The starting design was an antibody Fv with no settled position on its target, the bacterial large ribosomal subunit protein uL24. All structures and binding outcomes described here were predictions from modeled complexes of the two proteins, and none was measured.

Target sequence: MKIKKGDNVIVIAGKDRGKTGKVEKVFTKTDMVLVEGVNVITKHQKNRRSGSQGQVVKKAAPVHVSNVALSEGGKPVRVGYKQEGEKKARVSRKSGKTI

Starting design: VH: QVQLQQPGAELVKPGASVKLSCKASGYTFTESLMHWVKQRPGRGLEWIGRILPEVGKTKYNEKFKSKATLTVDKPSSTAYMQLSSLTSEDSAVYYCARVSIGPQGSFDYWGQGTTVTVSS VL: QAVVTQESALTTSPGETVTLTCRSSTGAVTESNYANWVQEKPDHLFTGLIGGTSNREPGVPARFSGSLIGNKAALTITGAQTEDEAIYFCALQYGADEVFGGGTKLTVL

Folding the sequences together gives this model.
């Protein structure tokens, strides 16, 4: 089952396990995803202009897809498919709703 | 009452495969991870891998990736581990253990283990 | 792969405080390693004590506590009892992987 941008996921292992969030980006070459509110790190960004101070920025870092599952209602959910015209739509096997 | 029930013993021949079972009861099977752990005589625990029963997603210890296959049967709330190409190195006690998904999750409930003996 | 190291054996007496440690070969143990402590009593009787470094499972006596001390995870038994004689394993999580320590045999004399 493939995680896509916009999916709601729950973290099942590693840092932040139990947290849920939307997938903001998928990195298919490394099997990583960015998930809103998950694996947030603090970065110090330098400012190259004279007289300016650097900033502290909170930024999500990628997590491996093996550490997440699709989520519905804060719980892991399996994906199904149903026919919508000539195409198939992803649905929750729990609720039947489109994902 | 959470329970993980495993058969007590399996006697198998070298080169064969065995499929070990772990029947869960007393909780919602699909809402926790199931882990498998190897204990060889004298001490020590080796983590084999885990499965998320709702979706069948697995993660294996690299050492066991070609040895073990984890599956579940959701209707019977049963987790399985198949061990292939058995050798004497595979003689051990094998446990299933539950881990809740949340950040407080621990290996809270364990089966009593299945003793696998590989002998000719 | 990471190696998790525990004392092989410790001896204490009833009423004493004893601390078991859990060290990672990769560096300091942090909250992100989700340290777990498990008790093994005779006949393969395993019971989870602590998850997520310090979270005591329901029904586990209050004398058991988990923490980070220095660069290690620690299980402290405050006021040890004779029934606490057992083997104690820690497990540390590294990403999606779990690694168990070798176990500490605790003797209560």
């Amino acid at each position: 089952m493939k995680i896509k941008k916009g999916d709601n996921v729950i973290v099942i292992a590693g840092k932040d396990r139990g947290k849920t969030g939307k997938v903001e980006k998928v990195f298919t070459k490394t099997d990583m995803v960015l998930v809103e509110g998950v694996n947030v790190i603090t970065k110090h960004q330098k400012n190259r202009r004279s007289g300016s101070q650097g900033q502290v920025v909170k930024k999500a870092a990628p997590v491996h897809v093996s550490n997440v599952a699709l989520s519905e209602g804060g719980k892991p959910v399996r994906v199904g498919y149903k026919q919508e015209g000539e195409k198939k739509a992803r649905v929750s096997r729990k609720s039947g709703k489109t994902i | 009452q959470v329970q993980l029930q495993q058969p007590g013993a399996e006697l198998v021949k070298p080169g064969a495969s065995v499929k070990l079972s772990c029947k869960a009861s007393g909780y919602t099977f699909t809402e926790s991870l199931m882990h498998w752990v190897k204990q060889r005589p004298g001490r020590g625990l080796e983590w084999i891998g885990r499965i998320l029963p709702e979706v069948g997603k697995t993660k294996y210890n690299e050492k066991f990736k070609s040895k073990a296959t984890l599956t579940v049967d959701k209707p019977s709330s049963t987790a399985y581990m198949q061990l292939s190409s058995l050798t004497s190195e595979d003689s051990a006690v094998y446990y299933c253990a539950r881990v809740s998904i949340g950040p407080q999750g621990s290996f809270d409930y364990w089966g009593q283990g299945t003793t696998v003996t590989v002998s000719s | 792969q990471a190696v998790v190291t525990q004392e092989s054996a410790l001896t204490t007496s009833p009423g004493e405080t004893v601390t078991l440690t859990c060290r990672s070969s990769t560096g300091a143990v942090t909250e992100s390693n989700y340290a777990n402590w498990v008790q093994e009593k005779p006949d393969h009787l395993f019971t989870g004590l602590i998850g997520g470094t310090s979270n005591r499972e329901p029904g586990v006596p209050a004398r058991f506590s988990g923490s980070l001390i220095g660069n290690k995870a620690a299980l402290t038994i405050t006021g040890a009892q004779t029934e606490d004689e057992a083997i104690y394993f820690c497990a540390l999580q590294y990403g999606a992987d779990e690694v168990f320590g070798g176990g500490t045999k605790l003797t209560v004399l």

Binder residues are marked HC for the heavy chain or LC for the light chain, and unmarked residues belong to the target. Numbering runs sequentially along each chain. Each mutant was built on and compared with the working design, meaning the best one so far.

The first mutant combined K to Y at HC position 57, in CDR-H2, with Q to E at LC position 93, in CDR-L3, and was predicted to weaken binding. The swaps removed a positive charge and added a negative one, but neither version sat reliably enough for contacts to explain the loss. The starting design was kept.

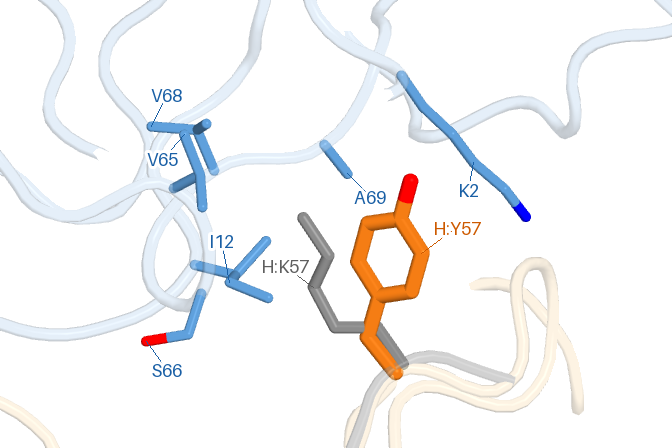
K to Y at HC position 57, with the old side chain gray, the new one orange and target residues, including I12, V65, S66 and V68, blue. In every panel, a dashed line is a polar contact in that particular model; some don't hold up in repeat predictions, and the text doesn't count them.

Pairing L to I at HC position 33, in CDR-H1, with I to V at HC position 101, in CDR-H3, also weakened predicted binding. Both swaps preserved hydrophobic character while altering shape. The binder's placement remained uncertain, so no particular contact could be blamed.

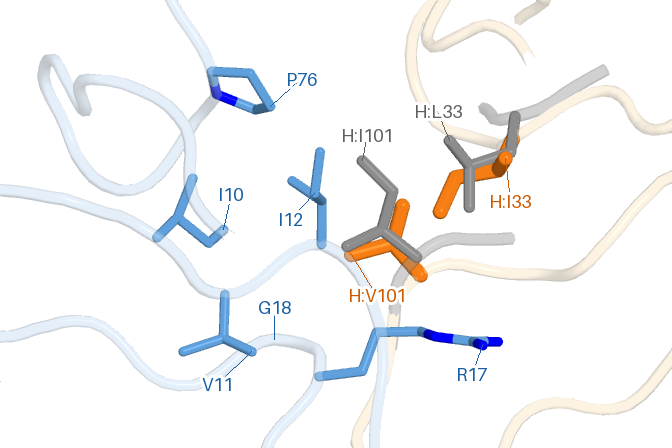
L to I at HC position 33 and I to V at HC position 101, with target I10, I12, R17 and P76.

In CDR-L1, S to T at LC position 32 and Y to E at LC position 34 were together predicted to weaken binding. One added a methyl group and the other traded an aromatic ring for an acid. There was still no dependable interface to interpret, and both were dropped.

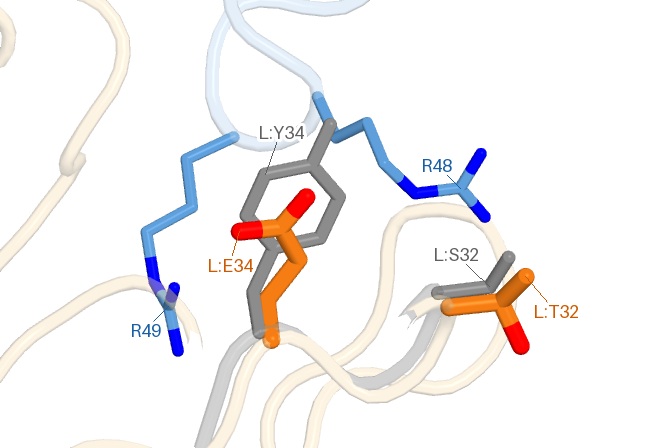
S to T at LC position 32 and Y to E at LC position 34 near target R48 and R49, with the old binder overlaid on the new pose.

A single swap in CDR-H2, L to E at HC position 52, was predicted to weaken binding. Losing a hydrophobic side chain to a charged one may have been costly, although neither model had a clear enough pose to confirm this.

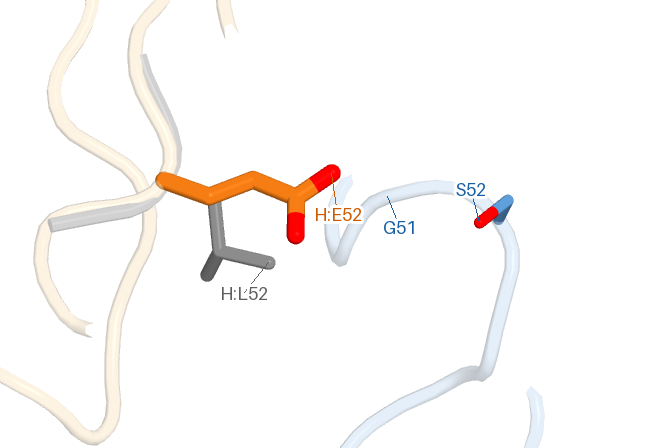
L to E at HC position 52 near target G51 and S52, with the old binder overlaid on the new pose.

The next mutant carried R to Y at HC position 50, in CDR-H2, and G to R at HC position 105, in CDR-H3. Predicted binding weakened. Removing an arginine from one loop and adding one to another preserved the net charge, but left both the placement and the cause unresolved.

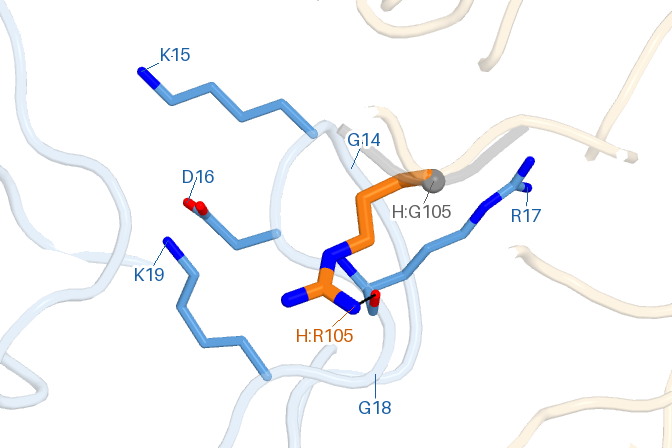
G to R at HC position 105 near target G14 through K19, with the old binder overlaid on the new pose.

On its own, G to E at HC position 105 was likewise predicted to weaken binding, again without a settled pose. Mutants with either charge here had now lost ground, perhaps because the loop needed glycine's small size or flexibility, though only this swap was tested alone.

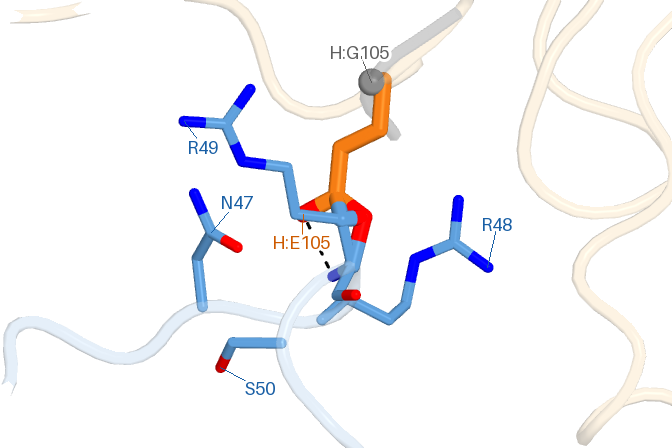
G to E at HC position 105 near target N47 through S50, with the old binder overlaid on the new pose.

K to W at HC position 57, together with S to I at HC position 106 in CDR-H3, gave weaker predicted binding. The added hydrophobic bulk produced no definite placement and hence no structural explanation. The starting sequence remained the working design.

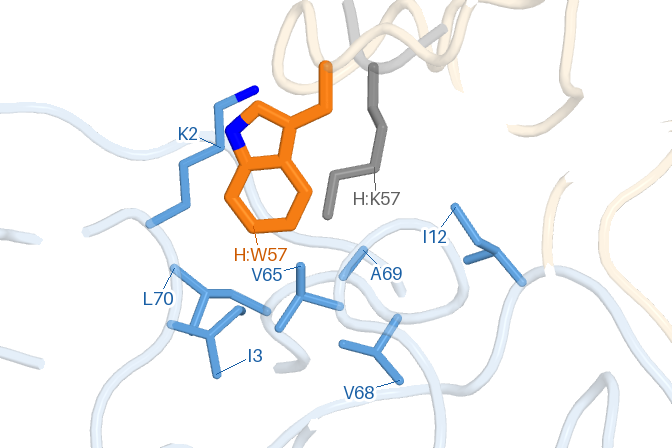
K to W at HC position 57, with target residues including I3, I12, V65 and V68.

G to K at HC position 102, in CDR-H3, was predicted to strengthen binding. The binder now adopted a defined pose, in which HC K102 made a backbone hydrogen bond to R17. Because the bond involved backbone, the benefit may have come partly from restricting a flexible loop, rather than from charge pairing. This mutant became the working design.

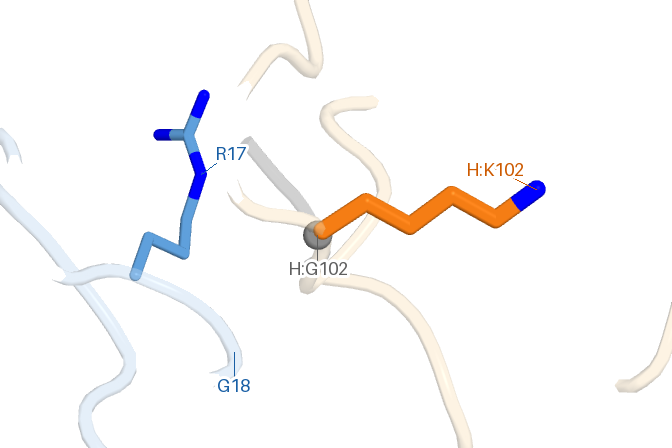
G to K at HC position 102, with target R17 and G18.

Combining V to I at HC position 55, in CDR-H2, with P to G at HC position 103, in CDR-H3, strengthened predicted binding further. HC V55 had rested against R78 alone, whereas the larger isoleucine lay across P76, V77 and R78 and made a backbone hydrogen bond to R78. HC P103 had only grazed R17, while glycine, free of proline's ring, formed a backbone hydrogen bond to it.

Nearby, HC I101 gained packing and a backbone hydrogen bond with R17, and HC K59 settled against S66. HC E31 lost its packing and salt bridge with K75, while framework residue HC K74 no longer sat near the like charge of R78. Either swap could have contributed, and both were carried forward.

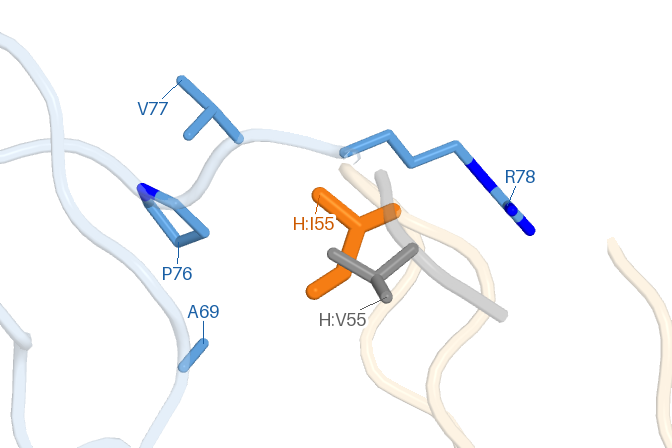
V to I at HC position 55, with target A69, P76, V77 and R78.

L to W at HC position 33 with I to D at HC position 55 was predicted to weaken binding greatly. HC L33 had packed against I12, and HC I55 against P76 through R78, but the mutant lost its defined pose altogether. Tryptophan may have crowded the first site, or aspartate may have suited the second site's nonpolar surface poorly. Neither was kept.

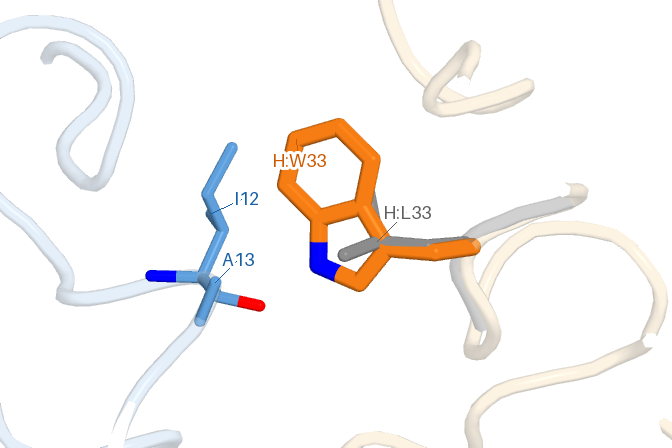
L to W at HC position 33 near target I12 and A13, with the mutant overlaid on the earlier design's pose.

Another mutant joined I to D at HC position 55 with I to W at HC position 101, and predicted binding again weakened sharply. HC I101 had lain against I12 and R17, with a backbone hydrogen bond to the latter, but no reliable pose survived. The aspartate common to both mutants was a natural suspect, though each also put a bulky tryptophan beside I12. The working design stood.

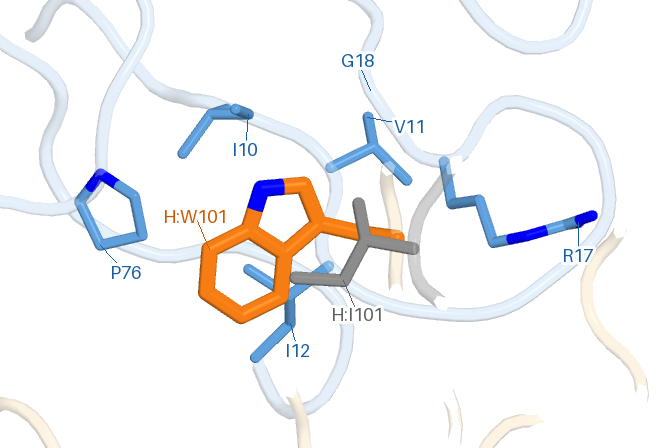
I to W at HC position 101, with target residues including I10, I12, R17 and P76.

Y to N at LC position 34 was predicted to strengthen binding. Tyrosine had packed against G14 and K15, while the smaller asparagine kept only G14. Elsewhere, HC Q104 gained a backbone hydrogen bond to R17 as HC I101 gave up its packing there. Removing the ring may have let CDR-H3 fit more comfortably around R17. The swap entered the working design.

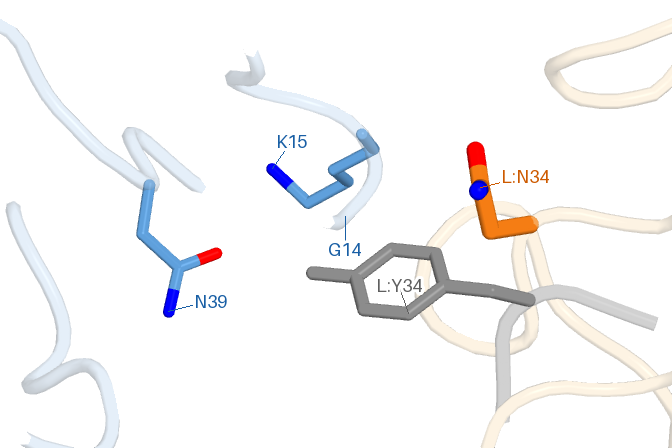
Y to N at LC position 34, with target G14, K15 and N39.

The reversal I to V at HC position 55 weakened predicted binding. Isoleucine had covered P76, V77 and R78, but valine merely brushed the last two. HC K59 also lost its packing against S66, and new packing by HC E31 on K75, HC E54 on V77 and HC I101 on I10 did not compensate. This isolated swap suggested that isoleucine's extra carbon mattered, and HC I55 stayed.

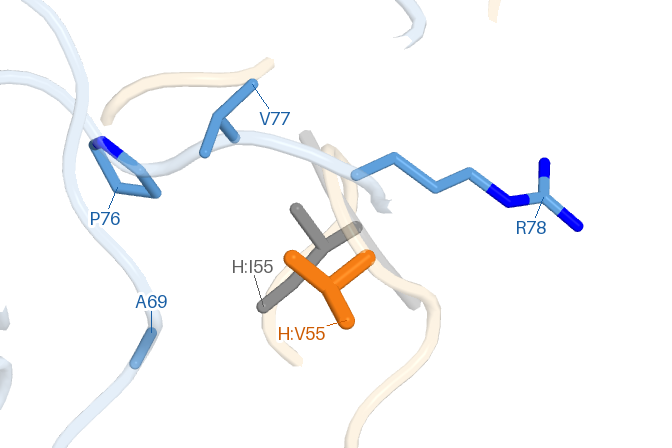
I to V at HC position 55, with target A69, P76, V77 and R78.

With K to I at HC position 102, binding was predicted to weaken. Lysine had made only glancing contact with I10, G18 and G74, and isoleucine made no consistent contact at all. Such faint contacts explained little, but simply replacing the original glycine was evidently not enough. Lysine, which was retained, may have better suited an exposed position or the loop's shape.

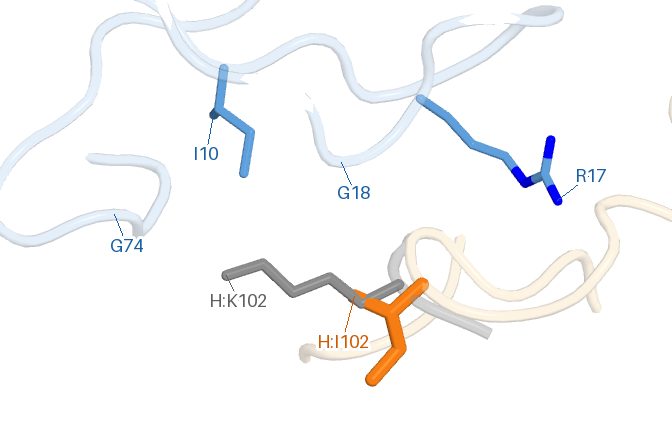
K to I at HC position 102, with target I10, R17, G18 and G74.

G to D at HC position 56, in CDR-H2, and Q to L at LC position 93 were jointly predicted to strengthen binding. Where glycine had scarcely reached R78, aspartate formed a salt bridge with it. LC Q93 had lightly touched A13, G14 and N67, and leucine skimmed only G14 and N67. The new charge pair was the more visible explanation, but neither swap was tested alone. Both were adopted.

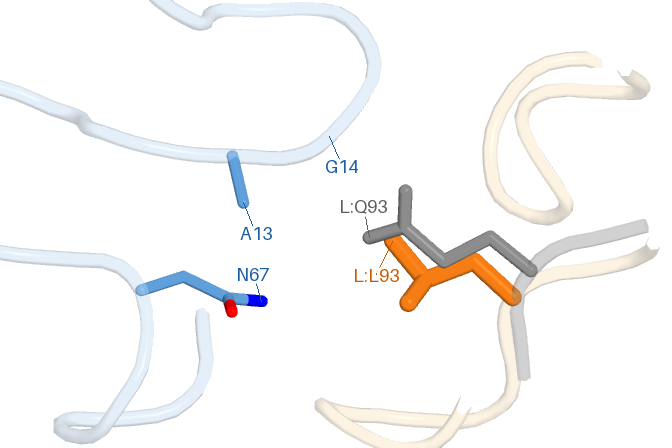
Q to L at LC position 93, with target A13, G14 and N67.

Q to K at HC position 104, in CDR-H3, left predicted binding essentially unchanged. Both residues made a backbone hydrogen bond to R17, which suggested that the difference between these two long, polar side chains mattered little. The working design kept glutamine.

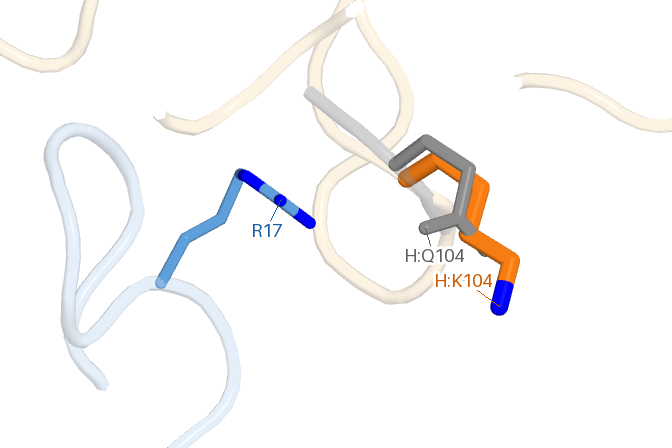
Q to K at HC position 104, with target R17.

K to Y at HC position 57 with N to Y at LC position 34 was predicted to weaken binding severely. HC Y57 preserved lysine's packing against S66 and its hydrogen bonds to the backbone of V65 and V68, and added packing on I12. LC Y34 kept G14, regained K15 and hydrogen-bonded to R17, while HC Q104 lost its backbone bond to R17.

The LC tyrosine may have competed with CDR-H3 for that arginine, consistent with the earlier benefit of removing it. However, the contacts did not account for the size of the loss, and the HC swap may have shared responsibility. Both were discarded.

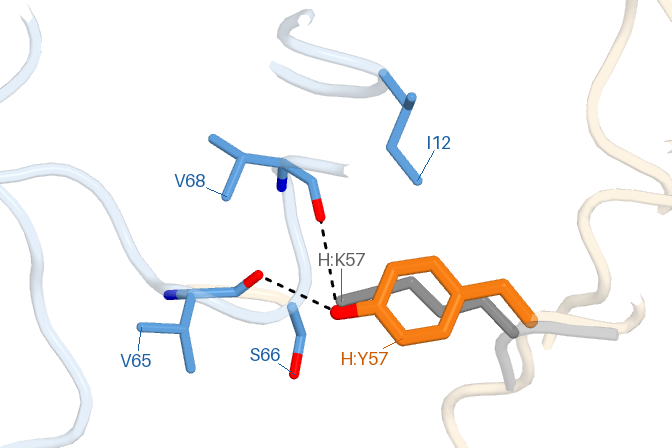
K to Y at HC position 57, with target I12, V65, S66 and V68.

The best design overall therefore carried V to I at HC position 55, G to D at HC position 56, G to K at HC position 102, P to G at HC position 103, Y to N at LC position 34 and Q to L at LC position 93. It had a well-defined modeled interface and was predicted to bind far more strongly than the starting design.

Final design: VH: QVQLQQPGAELVKPGASVKLSCKASGYTFTESLMHWVKQRPGRGLEWIGRILPEIDKTKYNEKFKSKATLTVDKPSSTAYMQLSSLTSEDSAVYYCARVSIKGQGSFDYWGQGTTVTVSS VL: QAVVTQESALTTSPGETVTLTCRSSTGAVTESNNANWVQEKPDHLFTGLIGGTSNREPGVPARFSGSLIGNKAALTITGAQTEDEAIYFCALLYGADEVFGGGTKLTVL

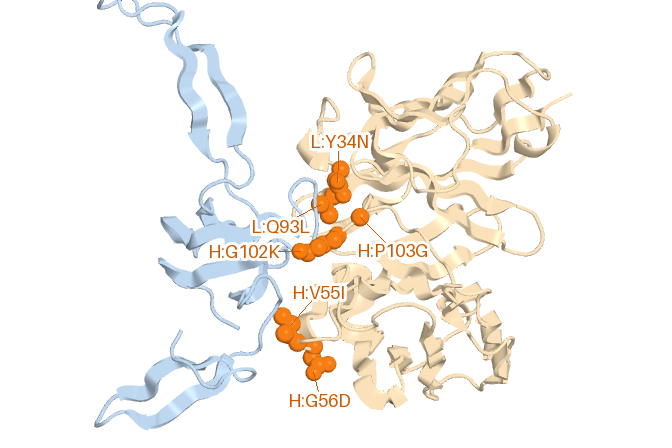
The whole final complex, with the target pale blue, the binder pale orange and side chains that differ from the start as orange spheres.

For this target, the predictions favored an interface led by the heavy chain, with medium-sized aliphatic side chains at its center. HC L33, HC L52 and HC I101 gathered around I12, while HC I55 covered P76 through R78 better than valine did. Acidic residues met the neighboring positive charges, with HC D56 paired to R78 and HC E31 once more to K75. Long basic side chains served the stretch from V65 to V68, where HC R50 and HC K57 supplied hydrogen bonds and HC K59 packed against S66. LC G95 added a backbone hydrogen bond to N67.

Around R17, the models favored a CDR-H3 able to form backbone hydrogen bonds through HC positions 101, 103 and 104. That loop worked with lysine at HC 102, glycine at HC 103 and either glutamine or lysine at HC 104, alongside a compact asparagine at LC 34. The predictions argued against tyrosine at LC 34, isoleucine at HC 102 and glutamate at HC 52 or HC 105. On the less certain evidence of paired swaps, they also discouraged aspartate at HC 55 and large aromatic residues at HC positions 33, 57 and 101.